Mutational analysis of a nanobody designed against a Facklamia hominis protein

The target is the DUF4256 domain-containing protein of Facklamia hominis.

Target sequence: MKVLAGETWPFAGLILLDCYQKAPKERESLCYDQTARLGRKKFPPVSSVLEELAHLGSDLLTPDQYLAIQALLPLDEKGSSWLLTPPAIRELGGALFGDYRYQTSFIYHNGTESYYKERGFRTYLLLTDWPKP

Starting nanobody, numbered sequentially along the chain: QVQLQESGGGLVQAGGSLRLSCAASGNTSGIDGMGWYRQAPGKEREFVAGIFDSGSAFYADSVKGRFTISRDNAKNTVYLQMNSLKPEDTAVYYCAVDDDYDSGSRSEPDYWGQGTQVTVSS

Co-folded model of the target and the binder:
């Protein structure tokens, strides 16, 4: 975990971010959310990314937040991370993930029921708003 | 291509134990999920237990506490230790594996074994 902030910053203040190089085992091979999990017949897991987030009390990065962080600190040079997916995409059965290859950040899509052994998720907590008058 | 070789099925009395094995061969470098399904006569095939490359294991409610799944990644082999067997566990048990890929939208695992009969007598 690291405390981060930047010049152009798509967060309300300082964040505490998961900066692991390799995702913990319990975060890999999960599909996106409970609805996808319950509809899945292929190796139906007991949890999903959004269910784990609810348990942890933390948030997924949006694509814009992920790109901003990757400009400061490349996170997913060997793995990938699920990202907070816009409702319009989710309602059509899709979800977003990202990685970092060729010194470039990428945003991809897959079905909400998909999983991959080198795809986890990153969480952040907003520590406090910046001090202001 | 992946080939699956199952073993360990048979006839056992209620309360007894069996250990199933399934060895994967061929192009195994992409395997992520490995596990077991079963199908009793006249019923749909159902999930029993699975284990990911990471070692994370998961079970159907009907077998929790009685069955234990494990894997030996060096041998590409998955095991199912079945304890406290009941007549309701009688079924053909199928080994199944899933490839390591970003598209998991399919409803069934990619590769299946031939199945091995487990019969639990009262």

Every structure and binding outcome here is a prediction from a modeled interface, not a measurement.

In the G33I and S54D mutant, predicted binding is stronger than in the starting design. In CDR1, G33 only grazes target F43, whereas isoleucine supplies a hydrophobic side chain that rests against the ring. Framework Y37 also closes on F43, and CDR3 residue Y101 reaches target R40 and Y115. In CDR2, D54 gives up serine's contacts with target K25, while binder D32 and D53 lose target K117. Better burial of F43 plausibly outweighs these losses, though neither mutation is tested alone. This mutant becomes the baseline.

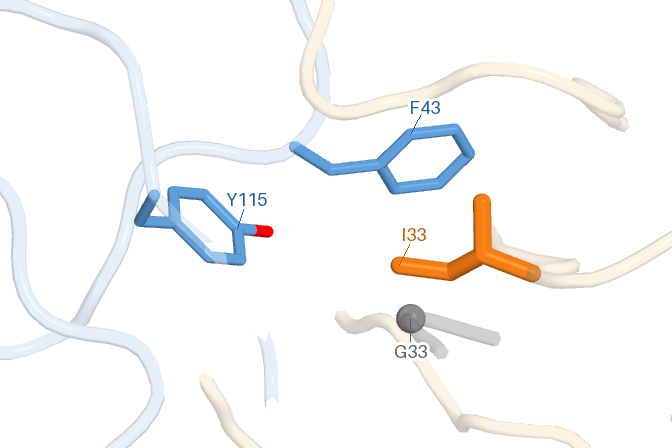
G33I beside target F43 and Y115, with the old side chain in gray, the new in orange and target residues in blue. Throughout, dashed lines are the polar contacts of just the one model drawn; the discussion ignores those that don't recur across predictions.

The combination of S56T, Y101L and P109V hurts predicted binding. CDR2 residue 56 loses its hydrogen bond to target K25. In CDR3, L101 keeps tyrosine's contacts and adds target F43, but V109 retains only target K42, where proline also touches F43. The losses at 56 and 109 may outweigh the added contact, and the baseline stands.

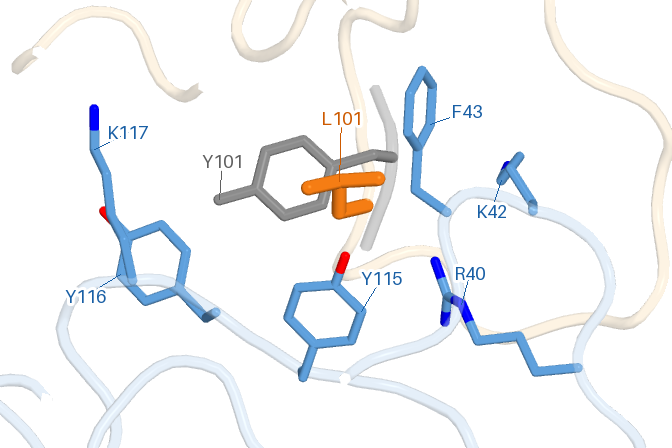
Y101L with target R40, K42, F43 and Y115 to K117.

Swapped into the baseline, F52M, D100T and P109G are predicted to impair binding severely. No reliable complex emerges, so only the old contacts offer clues. F52 in CDR2 lies against target Y115, D100 in CDR3 skims target K42, and P109 rests on K42 and F43. Glycine removes that proline surface and may loosen the loop, but its share of the damage is unknown. The mutations are discarded.

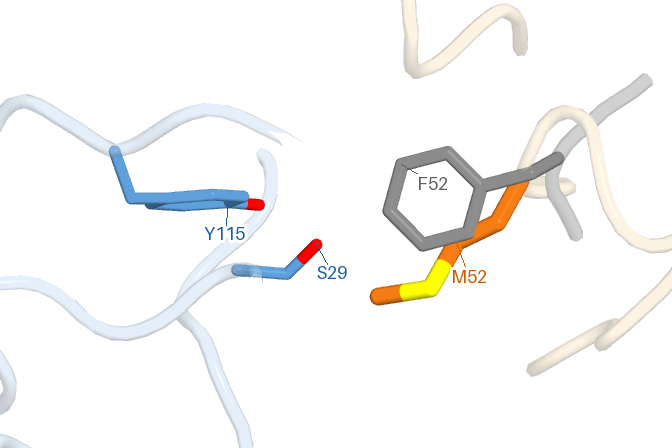
F52M with target S29 and Y115.

When introduced into CDR3, D102G and S107L have essentially no effect on predicted binding. Neither original residue is firmly engaged. G102 makes a backbone hydrogen bond to target R40, while binder Y101 loses its own, along with its contact with target Y115. Binder D100 gains a salt bridge to target K42, which L107 merely brushes. Gains and losses appear to cancel, leaving the baseline in place.

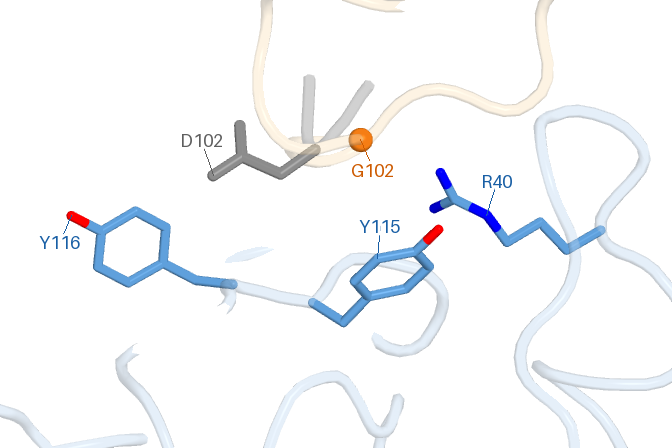
D102G with target R40, Y115 and Y116.

If G50D, F52R and S105V are made, the baseline is expected to remain by far the better binder. The mutant has no dependable modeled arrangement. In CDR2, the mutations put charges beside target F43 and Y115, where burial could be costly. In CDR3, valine lacks the hydroxyl with which S105 can hydrogen-bond to target E113. Any of these may contribute, and none is kept.

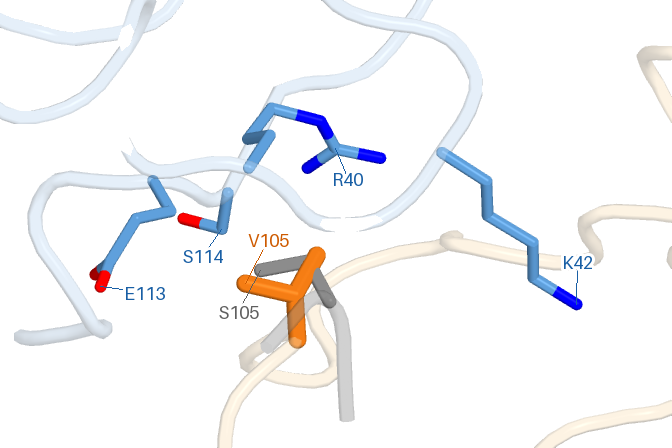
S105V with target R40, K42, E113 and S114.

There is reason to expect that G30S, R106Y and S107N make binding stronger. In CDR3, R106 hardly reaches target K41, whereas Y106 lies against target R40 and E113 and forms backbone-to-backbone hydrogen bonds with K41 and K42. An uncharged ring plausibly suits this basic loop better than arginine. Binder D102 also engages target R40 and S114, although D98 slips off target F43. With S30 in CDR1 away from the target and N107 peripheral, Y106 is the likeliest contributor, though it is not isolated. All three enter the baseline.

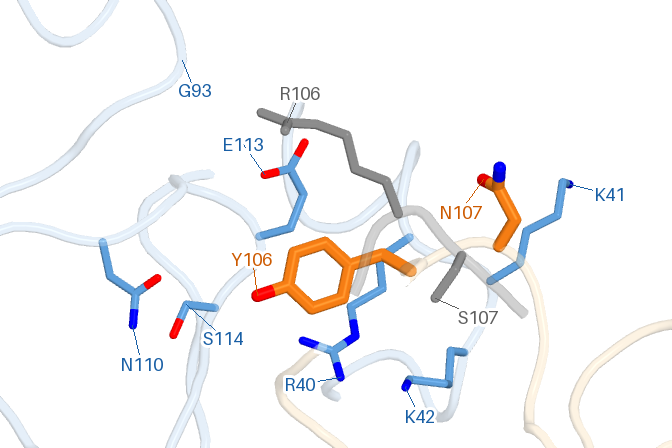
R106Y and S107N near target R40 to K42, N110, E113 and S114.

In the G50A and Y59I mutant, modeled binding is about as strong as in the baseline. Within CDR2, alanine's methyl group meets target F43, which glycine scarcely touches, and residue 59 stays at the fringe of target V46. Binder F52 and D54 also pick up target K117, the latter through a salt bridge. The contacts do not explain the lack of benefit, and the baseline is retained.

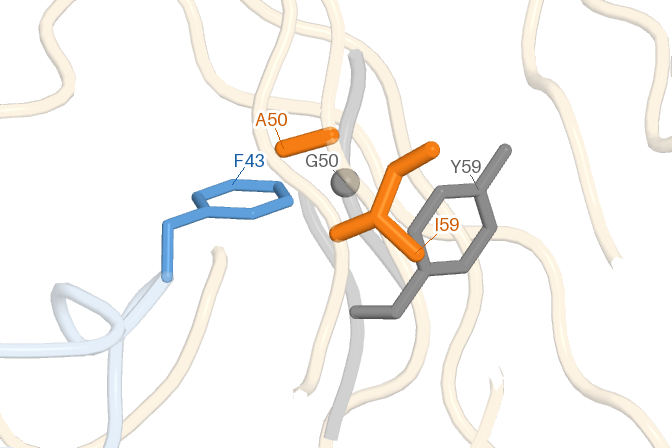
G50A and Y59I with target F43.

Together, F52Q, S56Y and Y101L help predicted binding. Q52 trades phenylalanine's packing against target S29 and Y115 for a hydrogen bond to S29, and Y56 leaves the edge of target K25 to lie against that same serine. L101 gives up target Y116 and K117, keeps R40 and Y115, and adds F43, a good partner for an aliphatic side chain. Binder D98 regains F43, while D102 loses its R40 salt bridge but hydrogen-bonds to target N110. Since Y101L also appears in a weaker mutant, the accompanying residues seem to matter. This mutant is the new baseline.

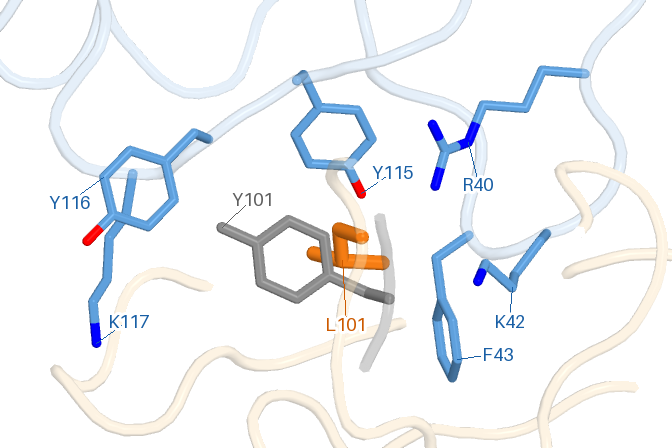
Y101L among target R40, K42, F43 and Y115 to K117.

Placed in the baseline, M34F, Y56F and D102K greatly impair predicted binding. Residue 34 in CDR1 remains marginal, and F56 shifts from target S29 to K25. D102 now hydrogen-bonds to target N110 and S114, lies against Y115 and Y116, and forms a salt bridge with R119. Lysine keeps none of this, and binder D100 and L101 lose their backbone hydrogen bonds too. Charge reversal beside R119 probably displaces CDR3, and the mutant is set aside.

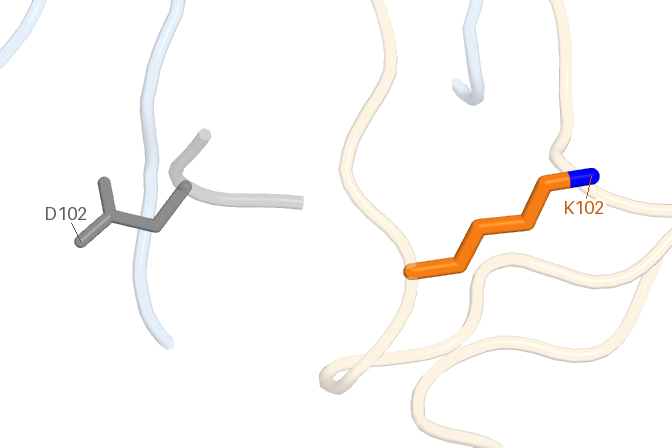
D102K, with the old binder laid onto the new pose and no target residue close enough to be drawn.

When introduced into CDR2, D54Q and F58M weaken predicted binding. D54 forms a salt bridge with target K25 in this baseline, whereas neutral glutamine leans on target K117 instead. F58 spans target F43 and V46, but methionine reaches only F43. Either the lost charge pair or the reduced hydrophobic cover could be responsible, and neither mutation is kept.

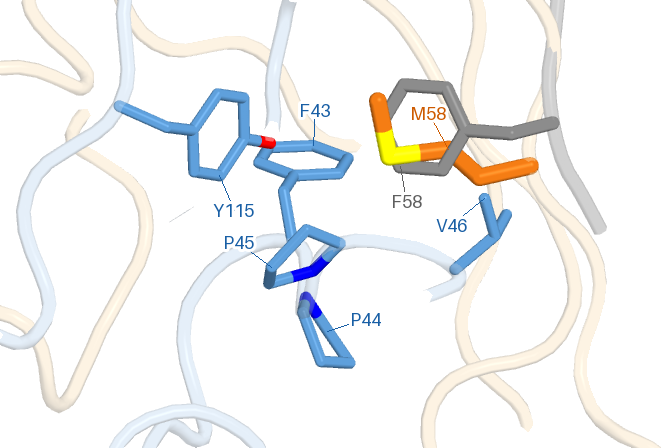
F58M with target F43 to V46 and Y115.

With D98L, L101K and N107F in CDR3, the baseline is expected to outperform the mutant by a wide margin. No credible complex is modeled. Leucine cannot reproduce the salt bridge from D98 to target K42, and lysine brings positive charge to a site between target F43 and Y115, close to R40. Both seem more disruptive than replacing peripheral N107, although the effects cannot be separated. The baseline stays.

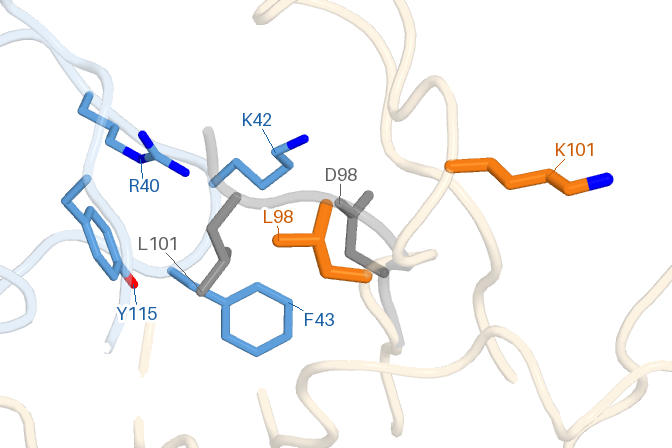
L101K and D98L, laid onto the earlier design's pose, with target R40, K42, F43 and Y115.

There is reason to expect that D54S, F58Y and L101Y make binding far weaker, and the mutant's placement is uncertain. Serine forfeits the salt bridge to target K25, Y58 adds a hydroxyl near hydrophobic target F43 and V46, and Y101 replaces a leucine that touches F43. S54 and Y101 both occur in earlier modeled complexes, which casts suspicion on F58Y or on the combination. None is carried forward.

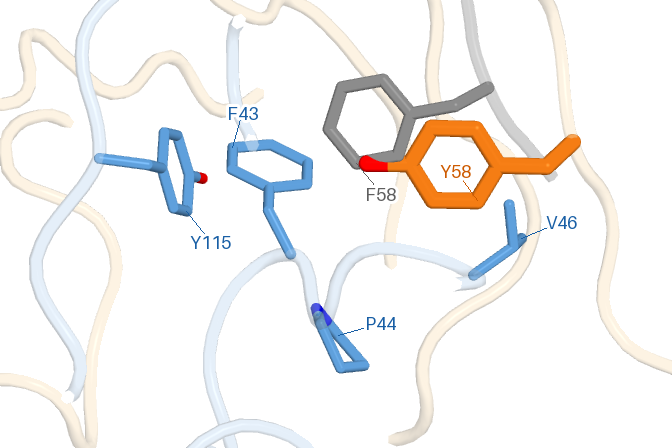
F58Y with target F43, P44, V46 and Y115.

In the I33Y, D98N and S103A mutant, predicted binding is much weaker than in the baseline, with no trustworthy structure to inspect. Tyrosine may be too bulky where I33 meets target F43, and asparagine preserves the shape of D98 without the charge that pairs with target K42. S103 in CDR3 only skims K42, making it a less likely cause. The baseline is unchanged.

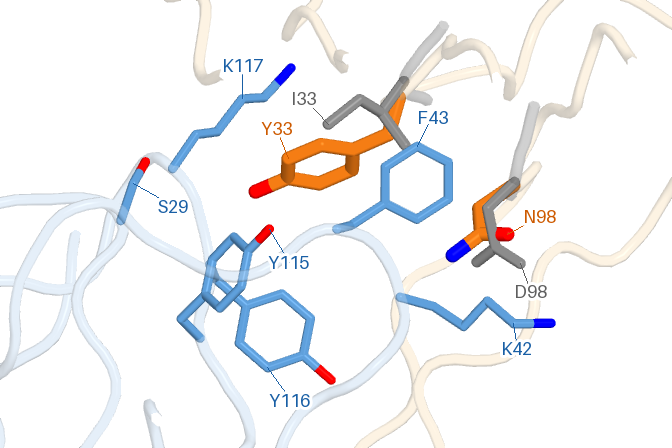
I33Y and D98N with target S29, K42, F43 and Y115 to K117.

The combination of L101Y, D102G and N107L hurts predicted binding. Y101 leaves target F43 for the Y115 to K117 stretch, G102 loses aspartate's polar network, and L107 stays peripheral. Binder I33 gains target Y115, but F58 loses V46 and D100 loses its hydrogen bond to K42. D102G is tolerated in an earlier mutant, when the aspartate is hardly engaged, so its cost may depend on that network having formed. The baseline is kept.

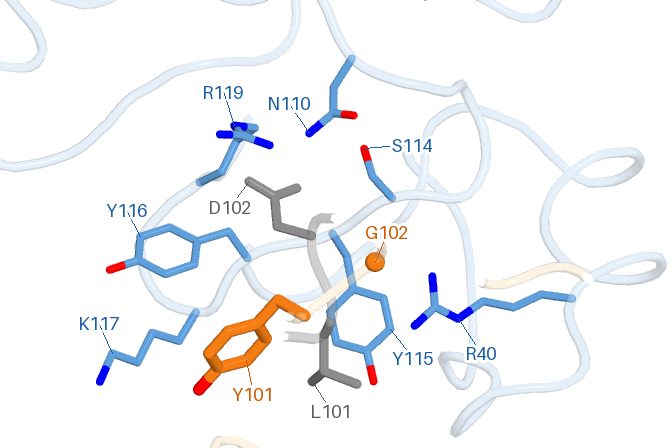
L101Y and D102G with target R40, N110, S114 to K117 and R119.

Swapped into the baseline, G35V, D102T and S105D are predicted to impair binding sharply, and no convincing complex results. Valine adds bulk in CDR1 near target F43, threonine cannot form the salt bridge with target R119, and D105 may be repelled by target E113. These explanations remain tentative, and the mutations are dropped.

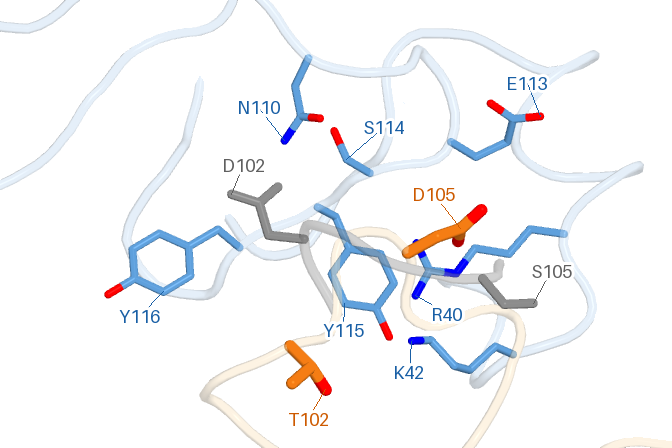
D102T and S105D, laid onto the earlier design's pose, with target R40, K42, N110 and E113 to Y116.

The best design overall is thus the baseline carrying G30S, G33I, F52Q, S54D, S56Y, Y101L, R106Y and S107N. It is predicted to bind far better than the starting nanobody, and its interface is modeled with confidence.

Final sequence: QVQLQESGGGLVQAGGSLRLSCAASGNTSSIDIMGWYRQAPGKEREFVAGIQDDGYAFYADSVKGRFTISRDNAKNTVYLQMNSLKPEDTAVYYCAVDDDLDSGSYNEPDYWGQGTQVTVSS

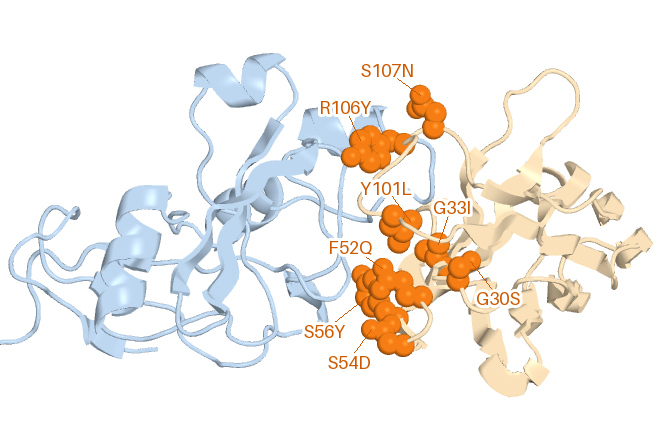
The final complex, with the target in pale blue, the binder in pale orange and side chains that differ from the start as orange spheres.

The predictions favor a binder that surrounds target F43 with hydrophobic side chains: isoleucine at 33, phenylalanine at 58, leucine at 101 and proline at 109, supported by framework Y37 and F47. Around this center they favor acidic partners for the target's basic residues, chiefly D98 for K42, D102 for R119 and D54 for K25, with D53 and framework E44 also meeting K117 and K41. Tyrosine at 106 suits the target's R40 to K42 loop, which CDR3 holds through backbone hydrogen bonds, while glutamine at 52 and tyrosine at 56 suit target S29.

Because the mutations come in groups, these preferences are inferences. They argue against positive charge at binder positions 101, 102 and 106, against neutralizing engaged aspartates, and against replacing F58 or P109 or crowding target F43 with larger or charged groups. Extra contacts alone do not ensure stronger predicted binding.